# Designing a minibinder for an Actinomycetota methyltransferase

The target is a methyltransferase from Actinomycetota, or possibly one domain of it.

Target sequence: MHALRNIHAALVPGGLLVDTQPIGPQPRVRGAGRELGTIDMHEWIETIHAVDKRVVETIAARLFQQTDERTLVIRDTFDDGPQCLETIGTWRGTRVPQPLADRLAATRDQVTVDQQVRLRLLRRGPASA

Starting binder: MSSEEQLVEAAEEIAKERGVKIKIVVASLETLENEEASKNLAESIKKESDPDIIAVLLSYSPQ

Co-folded model of the target and the binder:
């Protein structure tokens, strides 16, 4: 909560806060023109829930006013499956099911990971923090 | 194009639709959870002098 109040105090009147959060707990993985499987991000989604709750609290307190919401598909691109597996293996709260890991290890073409992300546009309210 | 760059581009597109000039300062979950980093972010926002509206983009990447 302190960080959001610090941002509020630092923004000019009418200034914007853009909040982006992954909302899909099972990002889709494709390689060589086919579906390879999904990543398990349920734990990460739960981890960031506390931040979402605090953003909602700032809206309820009129520190911020939500003026727009969009859903986007964000695509991460990797040179091959081993690179993808190495990278997503470092992601917090993220598990790679064994069948997907096996397919990635065998994939020598480009791999993409698609995530759904919610983008909210929040305007700084006139209220003092 | 990285995930962060894609999010920045989306935010800039929305600003353009609304006819506002923005400068984006990106923050992560780790920045929001660290008191020192949060204060540094706030100082960065205050130092921006060019646009009348400054946007802060929060990115909750698991990385």
């Amino acid at each position: 909560m302190h960080a959001l109040r610090n941002i509020h105090a630092a923004l000019v009147p009418g200034g914007l806060l853009v909040d982006t959060q992954p909302i899909g707990p099972q990002p889709r993985v494709r390689g060589a023109g086919r579906e390879l499987g999904t990543i398990d991000m349920h734990e990460w989604i739960e981890t960031i829930h506390a931040v979402d709750k605090r953003v909602v609290e700032t809206i309820a307190a009129r520190l911020f006013q939500q003026t727009d919401e969009r859903t986007l598909v964000i695509r991460d691109t990797f040179d091959d499956g081993p690179q993808c597996l190495e990278t997503i293996g470092t992601w917090r709260g993220t598990r790679v099911p064994q069948p997907l890991a096996d397919r990635l290890a065998a994939t020598r073409d480009q791999v993409t990971v698609d995530q759904q992300v919610r983008l909210r546009l929040l305007r700084r309210g006139p209220a003092s923090a | 194009m990285s995930s962060e760059e894609q999010l920045v581009e989306a935010a800039e597109e929305i600003a353009k639709e609304r006819g506002v000039k923005i400068k984006i300062v990106v923050a992560s979950l780790e920045t929001l959870e660290n008191e020192e980093a949060s204060k540094n972010l706030a100082e960065s926002i205050k130092k921006e002098s060019d646009p009348d509206i400054i946007a802060v983009l929060l990115s909750y990447s698991p990385q």

Every structure and outcome here is a computed prediction, and none has been tested in the lab.

## The binder's helices and nearby loops

With I45D and S61I applied, predicted binding to the target drops sharply. In the starting design, binder Ile45 rests against the target's Ile7, Ala10 and Leu11, while binder Ser61 only grazes target Trp44 and Arg92. The mutant cannot be placed on the target with confidence, so there are no new contacts to inspect. Burying a charged aspartate in a hydrophobic patch is a plausible cause, but the two mutations are not tested separately.

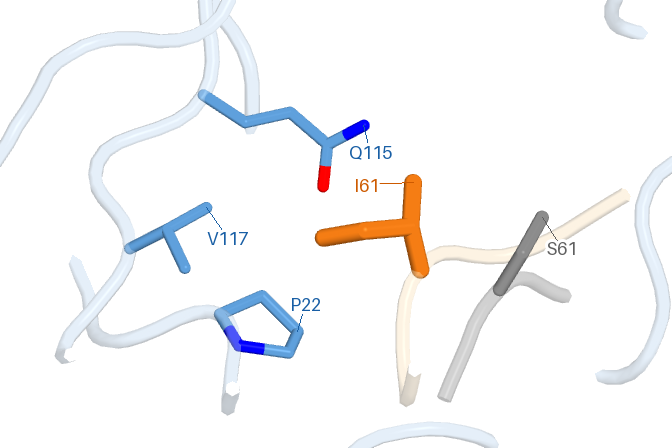
S61I near target Pro22, Gln115 and Val117, with the old side chain in gray, the new one in orange and target residues in blue. Dashes in these pictures mark polar contacts in a single prediction; a bond that most other predictions lack is treated as absent in the text.

If E17D and I22K are engineered into the binder, the target is expected to find it a looser partner. The shorter Asp17 keeps the salt bridge that Glu17 makes with target Arg70. Binder Ile22 brushes target Leu16, whereas Lys22 finds no lasting contact. Some contacts appear elsewhere, but binder Ile54 loses its backbone hydrogen bond with Leu16. The lysine may unsettle this hydrophobic corner, though either mutation could be responsible.

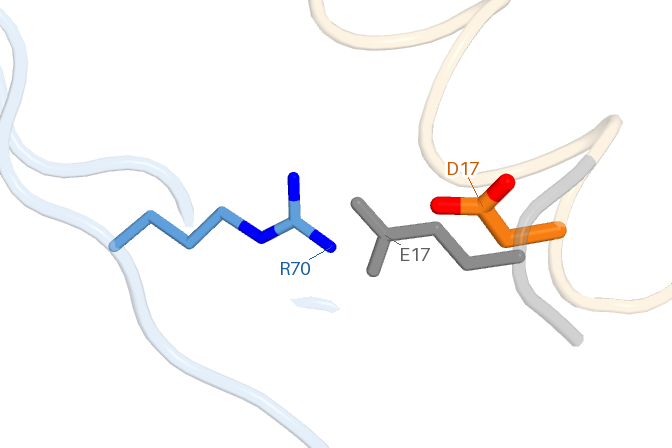
E17D beside target Arg70.

As far as predicted binding goes, L41Q is detrimental. Binder Leu41, on the third helix, leans on target Ile7, and glutamine gives up that contact. An isoleucine side chain offers an amide nothing to hydrogen bond with, so this spot probably needs a nonpolar partner.

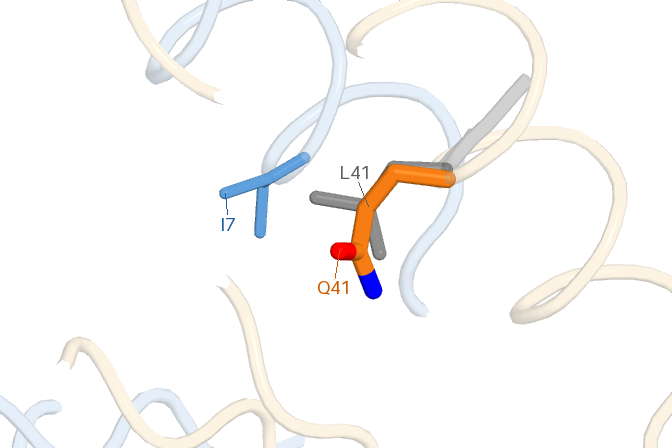
L41Q next to target Ile7.

A10K is computed to be about neutral for binding. Binder Ala10, on the first helix, only just reaches target Leu72 and Leu119. Lysine settles against Leu72, presumably using the hydrocarbon part of its side chain, but the added contact brings no clear benefit. The starting design remains the incumbent.

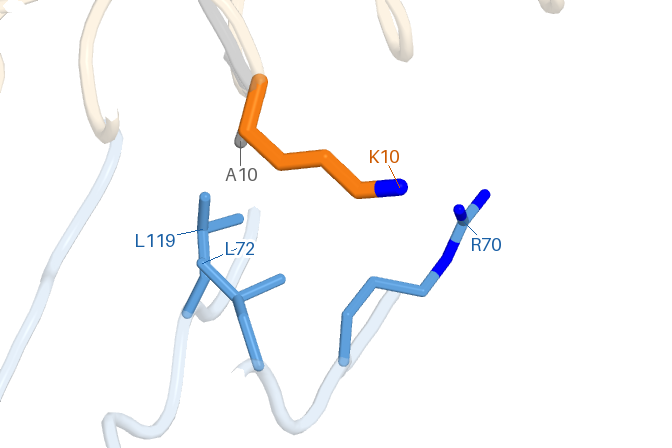
A10K among target Arg70, Leu72 and Leu119.

## The loops at either end of the binder's second strand

I53L likely makes the binder neither tighter nor looser than the incumbent. Binder Ile53, just before the strand, lies against target Leu16. Leucine keeps that contact and also reaches Gly14 and Gly15 in the adjoining target loop. Exchanging one hydrophobic side chain for another of the same size seems to matter little here, and Ile53 stays.

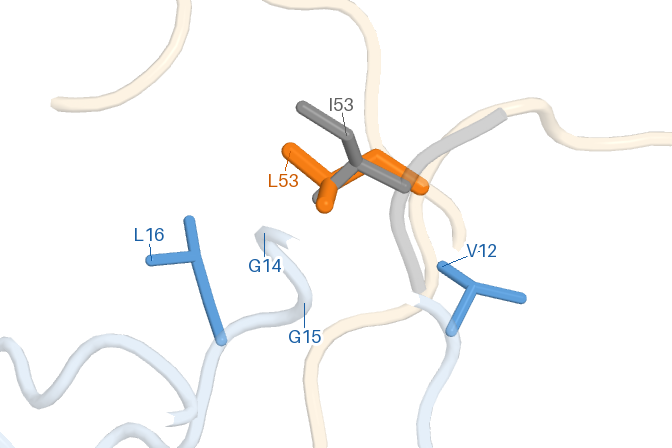
I53L alongside target Val12, Gly14, Gly15 and Leu16.

D52K against the incumbent is a tie in predicted binding. Whether it is aspartate or lysine, binder residue 52 makes only glancing contact with target Val12. Indifference to a charge reversal suggests a position that mostly faces solvent. The mutation is not kept.

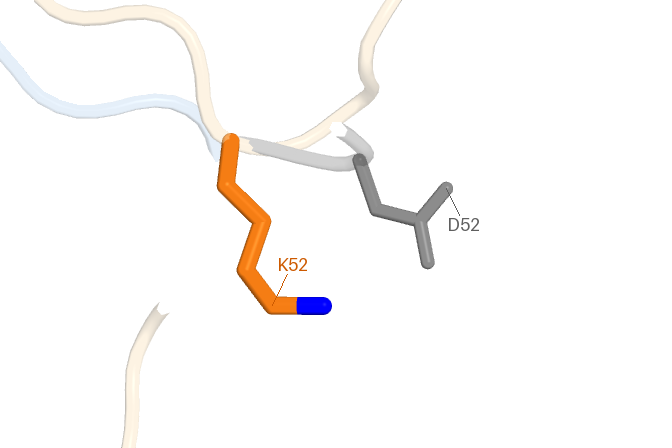
D52K, with the old binder laid onto the new pose and no target residue close enough to draw.

With Q63A applied, binding is presumably maintained. The binder's terminal Gln63 rests on target Trp91. Alanine loses that packing, but its backbone makes a hydrogen bond to target Arg92. The two changes may offset each other, or the chain's tip may simply contribute little. The incumbent keeps its glutamine.

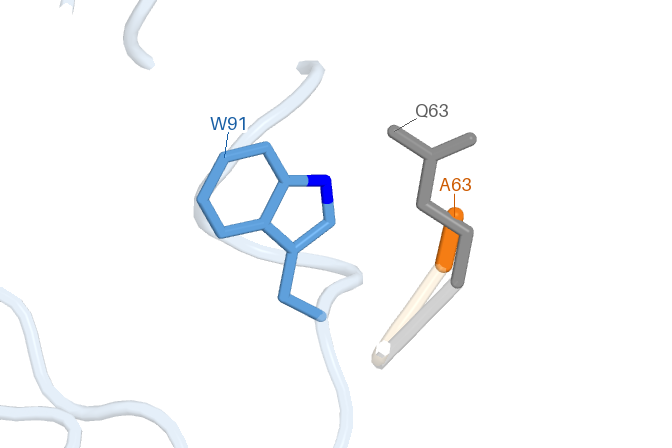
Q63A by target Trp91.

If I53P is built into the binder, the target is predicted to find it a tighter partner. Proline trades the isoleucine's contact with target Leu16 for one with Gly14. Nearby, binder Ser49 now meets target Val12, and farther away binder Leu7 reaches target Val117.

Leucine also touches Gly14 and brings no gain, so that contact alone is an unlikely explanation. Proline's ring restricts the backbone, and it may hold the loop in a shape that leads neatly into the strand. This mutant becomes the incumbent.

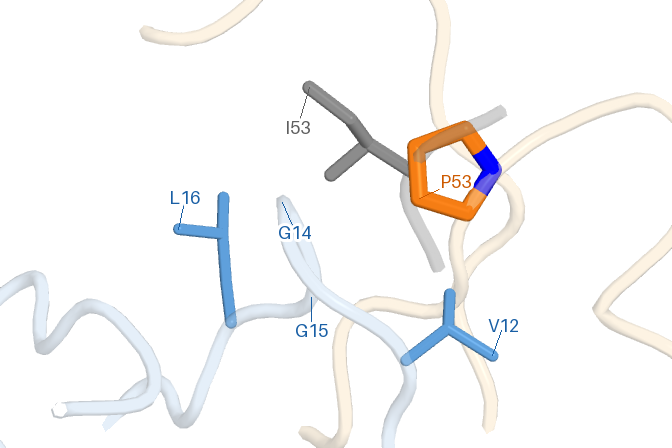
I53P facing target Val12, Gly14, Gly15 and Leu16.

## Along the paired strands

For predicted binding, V56G is severely detrimental. Binder Val56 does two jobs: its backbone hydrogen bonds with Leu16 and Val18 of a target strand, and its side chain nestles against target Ile7 and Leu17. Glycine preserves the hydrogen bonds and loses the packing. It probably leaves a cavity and makes the strand more flexible, so backbone pairing alone appears insufficient.

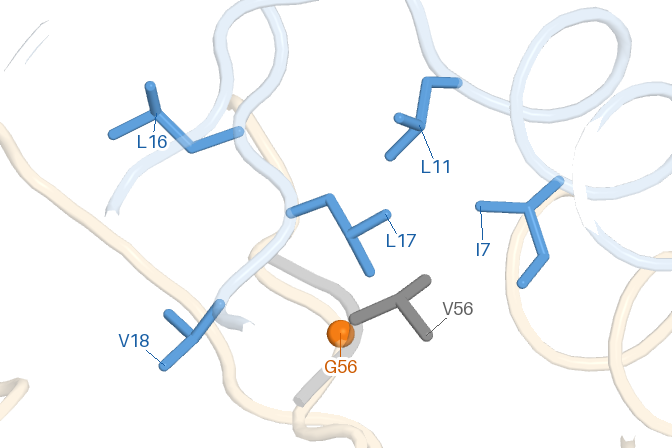
V56G with target Ile7, Leu11, Leu16, Leu17 and Val18.

Together, L58V and Y60W are unfavorable for binding in the prediction. Like the leucine it replaces, binder Val58 touches target Leu17 and pairs with the target strand. Binder Trp60 keeps most of the tyrosine's contacts, including the hydrogen bond to target Asp19, but loses Pro22. Both new residues add backbone pairing with target Thr20.

Elsewhere, binder Val56 slips off target Ile7, and binder Leu57 off Thr20. The resized side chains may shift how the strand sits, but the cost cannot be assigned to either one.

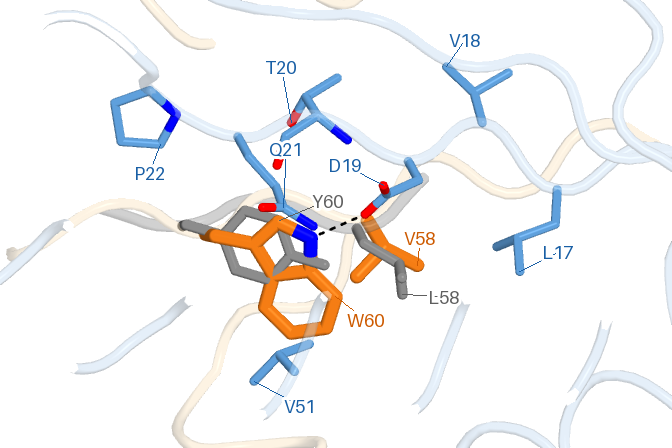
Y60W and L58V along the target stretch from Leu17 to Pro22, with Val51 also shown.

L57A likely makes the binder looser than the incumbent. Binder Leu57 covers target Val18 and Thr20, whereas alanine hardly reaches Val18. The hydrogen bond between binder Ser3 and target Asp76 also disappears. Alternate side chains on a strand point in opposite directions, so this result and V56G suggest that both faces need hydrophobic packing.

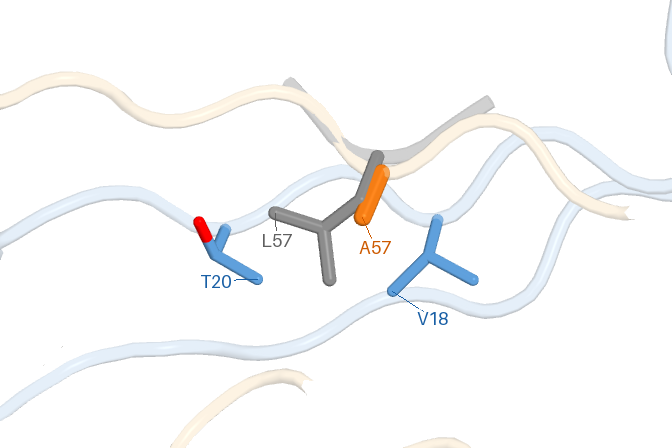
L57A across from target Val18 and Thr20.

Between V56L and the incumbent, the advantage in modelled binding goes to the incumbent. Leucine retains the valine's contacts with target Ile7 and Leu17 and its backbone hydrogen bonds, but neighboring binder Ala55 comes away from target Leu16. With glycine apparently too small and leucine perhaps too large, the site seems sized for valine, whose branching near the backbone also suits strands.

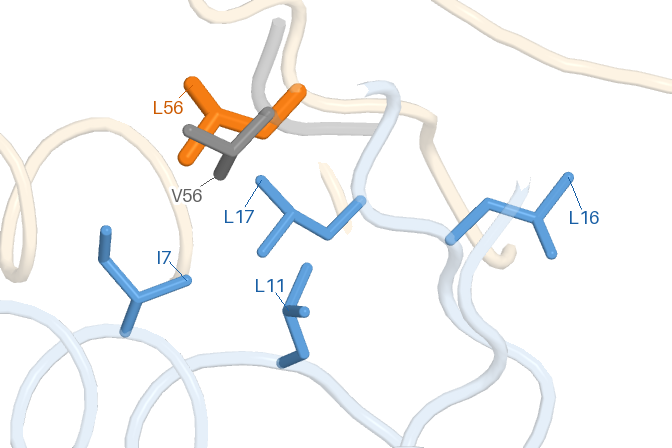
V56L amid target Ile7, Leu11, Leu16 and Leu17.

## Helices and loops around the paired strands

With L7F applied, binding is presumably reduced. On the binder's first helix, leucine and phenylalanine touch the same target residues: Thr20, Ile74 and Val117. The contacts therefore do not explain the loss, though a rigid ring may fit this space less comfortably.

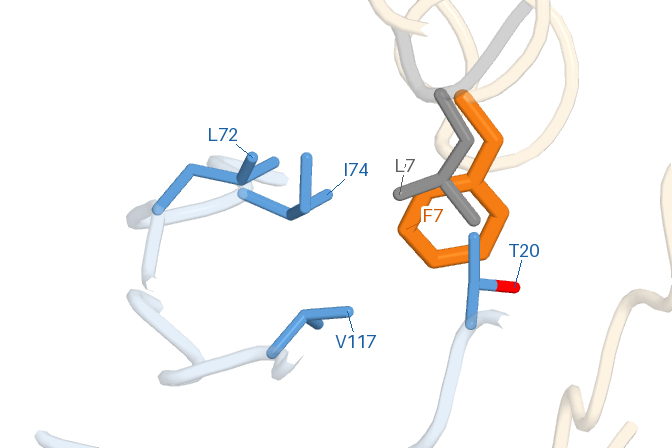
L7F against target Thr20, Leu72, Ile74 and Val117.

Engineering in I54F and P62Y is expected to give the target a looser partner. Binder Phe54 keeps the isoleucine's contact with target Leu11 and its backbone bond with Leu16. Binder Tyr62 retains the proline's packing on target Met41, Trp44 and Trp91, extends to Pro22 and Thr94, and hydrogen bonds to Gln115.

However, the backbone hydrogen bonding between residue 62 and target Arg92 is lost, and binder Ser49 and Leu57 leave target Val12 and Thr20, respectively. Either aromatic ring could be disturbing the fit, despite the tyrosine's wider reach.

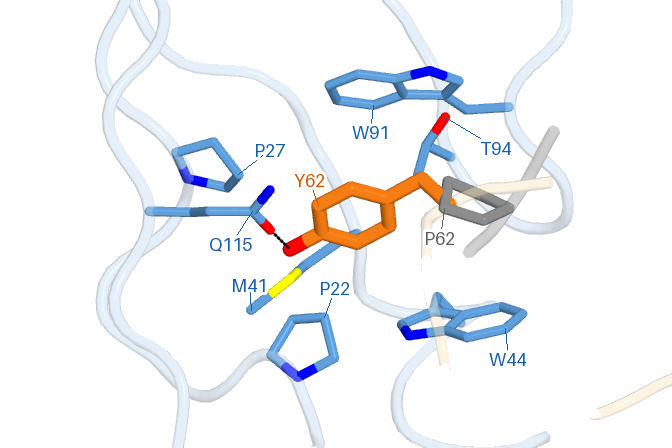
P62Y surrounded by target Pro22, Met41, Trp44, Trp91, Thr94 and Gln115.

Where predicted binding is concerned, V20L is beneficial. Binder Val20, in the loop after the first helix, has no consistent contact with the target, while the longer leucine just reaches target Leu16. Binder Ile14 also gains a contact with target Asp68. These small changes explain little, and leucine may instead help the binder's own packing. V20L joins I53P in the incumbent.

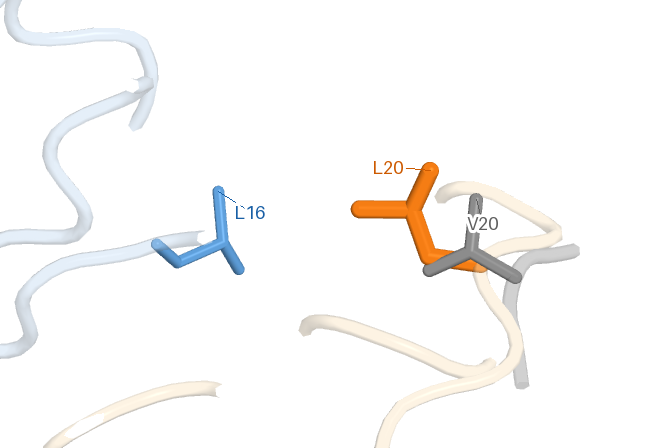
V20L near target Leu16.

The pair E30L and I45Y is computed to be highly unfavorable for binding. Binder Glu30 has no regular target partner, and leucine there picks up target Trp44 and Arg92. Binder Tyr45, however, holds only target Ala10, giving up the isoleucine's contacts with Ile7 and Leu11. Binder Leu41, Ser49 and Pro53 lose their contacts too.

This pattern suggests that tyrosine pushes the third helix away from the target. Both mutants that replace Ile45 fare much worse, though each carries a second mutation that could share the blame.

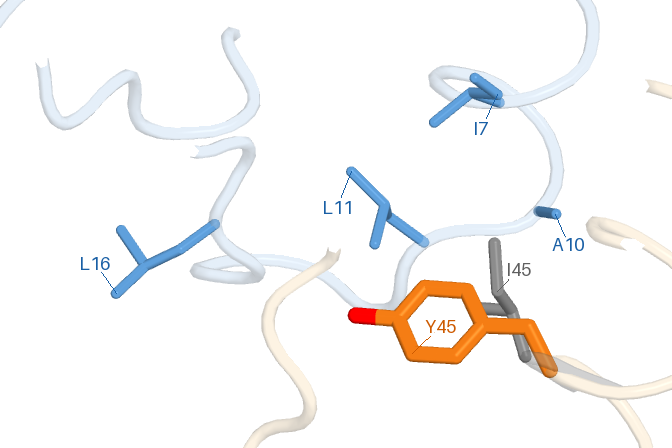
I45Y opposite target Ile7, Ala10, Leu11 and Leu16.

S59N and Y60L together likely make the binder tighter than the incumbent. Binder residue 59 only skims target Thr20, as either serine or asparagine. Binder Leu60 gives up the tyrosine's hydrogen bond to target Asp19 and its contact with Pro22, but still lies against Gln21, Ile48 and Val51. Its backbone now hydrogen bonds to target Thr20 and Trp44.

Binder Leu58 also gains backbone pairing with Thr20, binder Leu32 reaches target Val51, and binder Glu33 forms a salt bridge with target Arg92. A smaller residue at 60 may let the binder seat better. Similar Thr20 pairing appears in the weaker Y60W mutant, however, and Asn59 may contribute as well. Both mutations are kept.

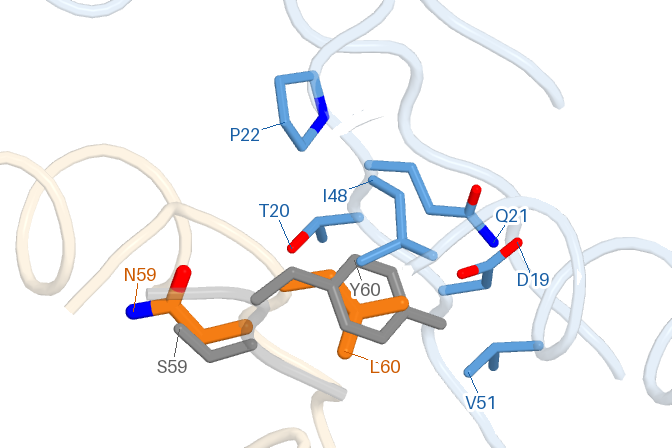
Y60L and S59N beside target Asp19, Thr20, Gln21, Pro22, Ile48 and Val51.

## What this target wants from a binder

The best design combines V20L, I53P, S59N and Y60L. Its interface is confidently modelled, and it is predicted to bind far better than the starting design.

Final sequence: MSSEEQLVEAAEEIAKERGLKIKIVVASLETLENEEASKNLAESIKKESDPDPIAVLLNLSPQ

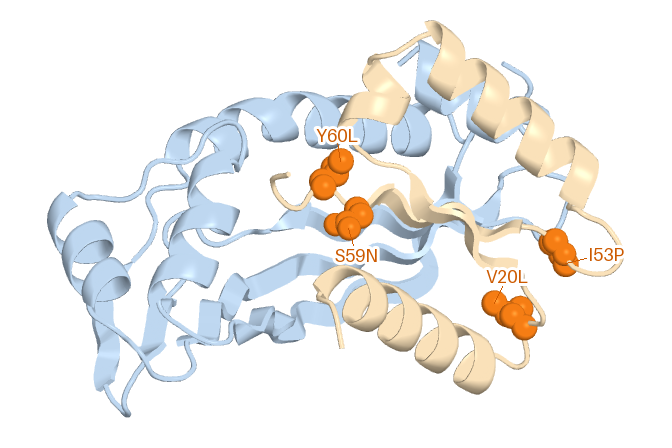
The final complex, with the target in pale blue, the binder in pale orange and side chains that differ from the start as orange spheres.

The predictions favor a binder strand that pairs with target Leu16, Val18 and Thr20 and carries well-fitted hydrophobic side chains on both faces. That means valine at binder position 56, against target Ile7 and Leu17, and leucine at 57, over target Val18 and Thr20. Proline is preferred at 53, leading into the strand, and leucine with Asn59 is favored at 60, against target Ile48 and Val51.

Around the strand, they favor aliphatic residues: binder Leu41 on target Ile7, probably Ile45 on target Ile7, Ala10 and Leu11, Leu7 on target Thr20 and Ile74, and Leu20 near target Leu16. The final model also pairs binder Glu17, Arg18 and Glu33 with target Arg70, Asp68 and Arg92, respectively, though no mutant isolates the value of those salt bridges. Binder positions 10, 52 and 63 tolerate the substitutions tried.

The predictions argue against putting polar groups on the hydrophobic patch around target Ile7, trimming the strand's side chains at 56 or 57, or enlarging Val56. Every mutant that introduces a larger aromatic ring also fares worse, although only L7F tests one alone. On this target, a close fit appears to matter more than extra bulk.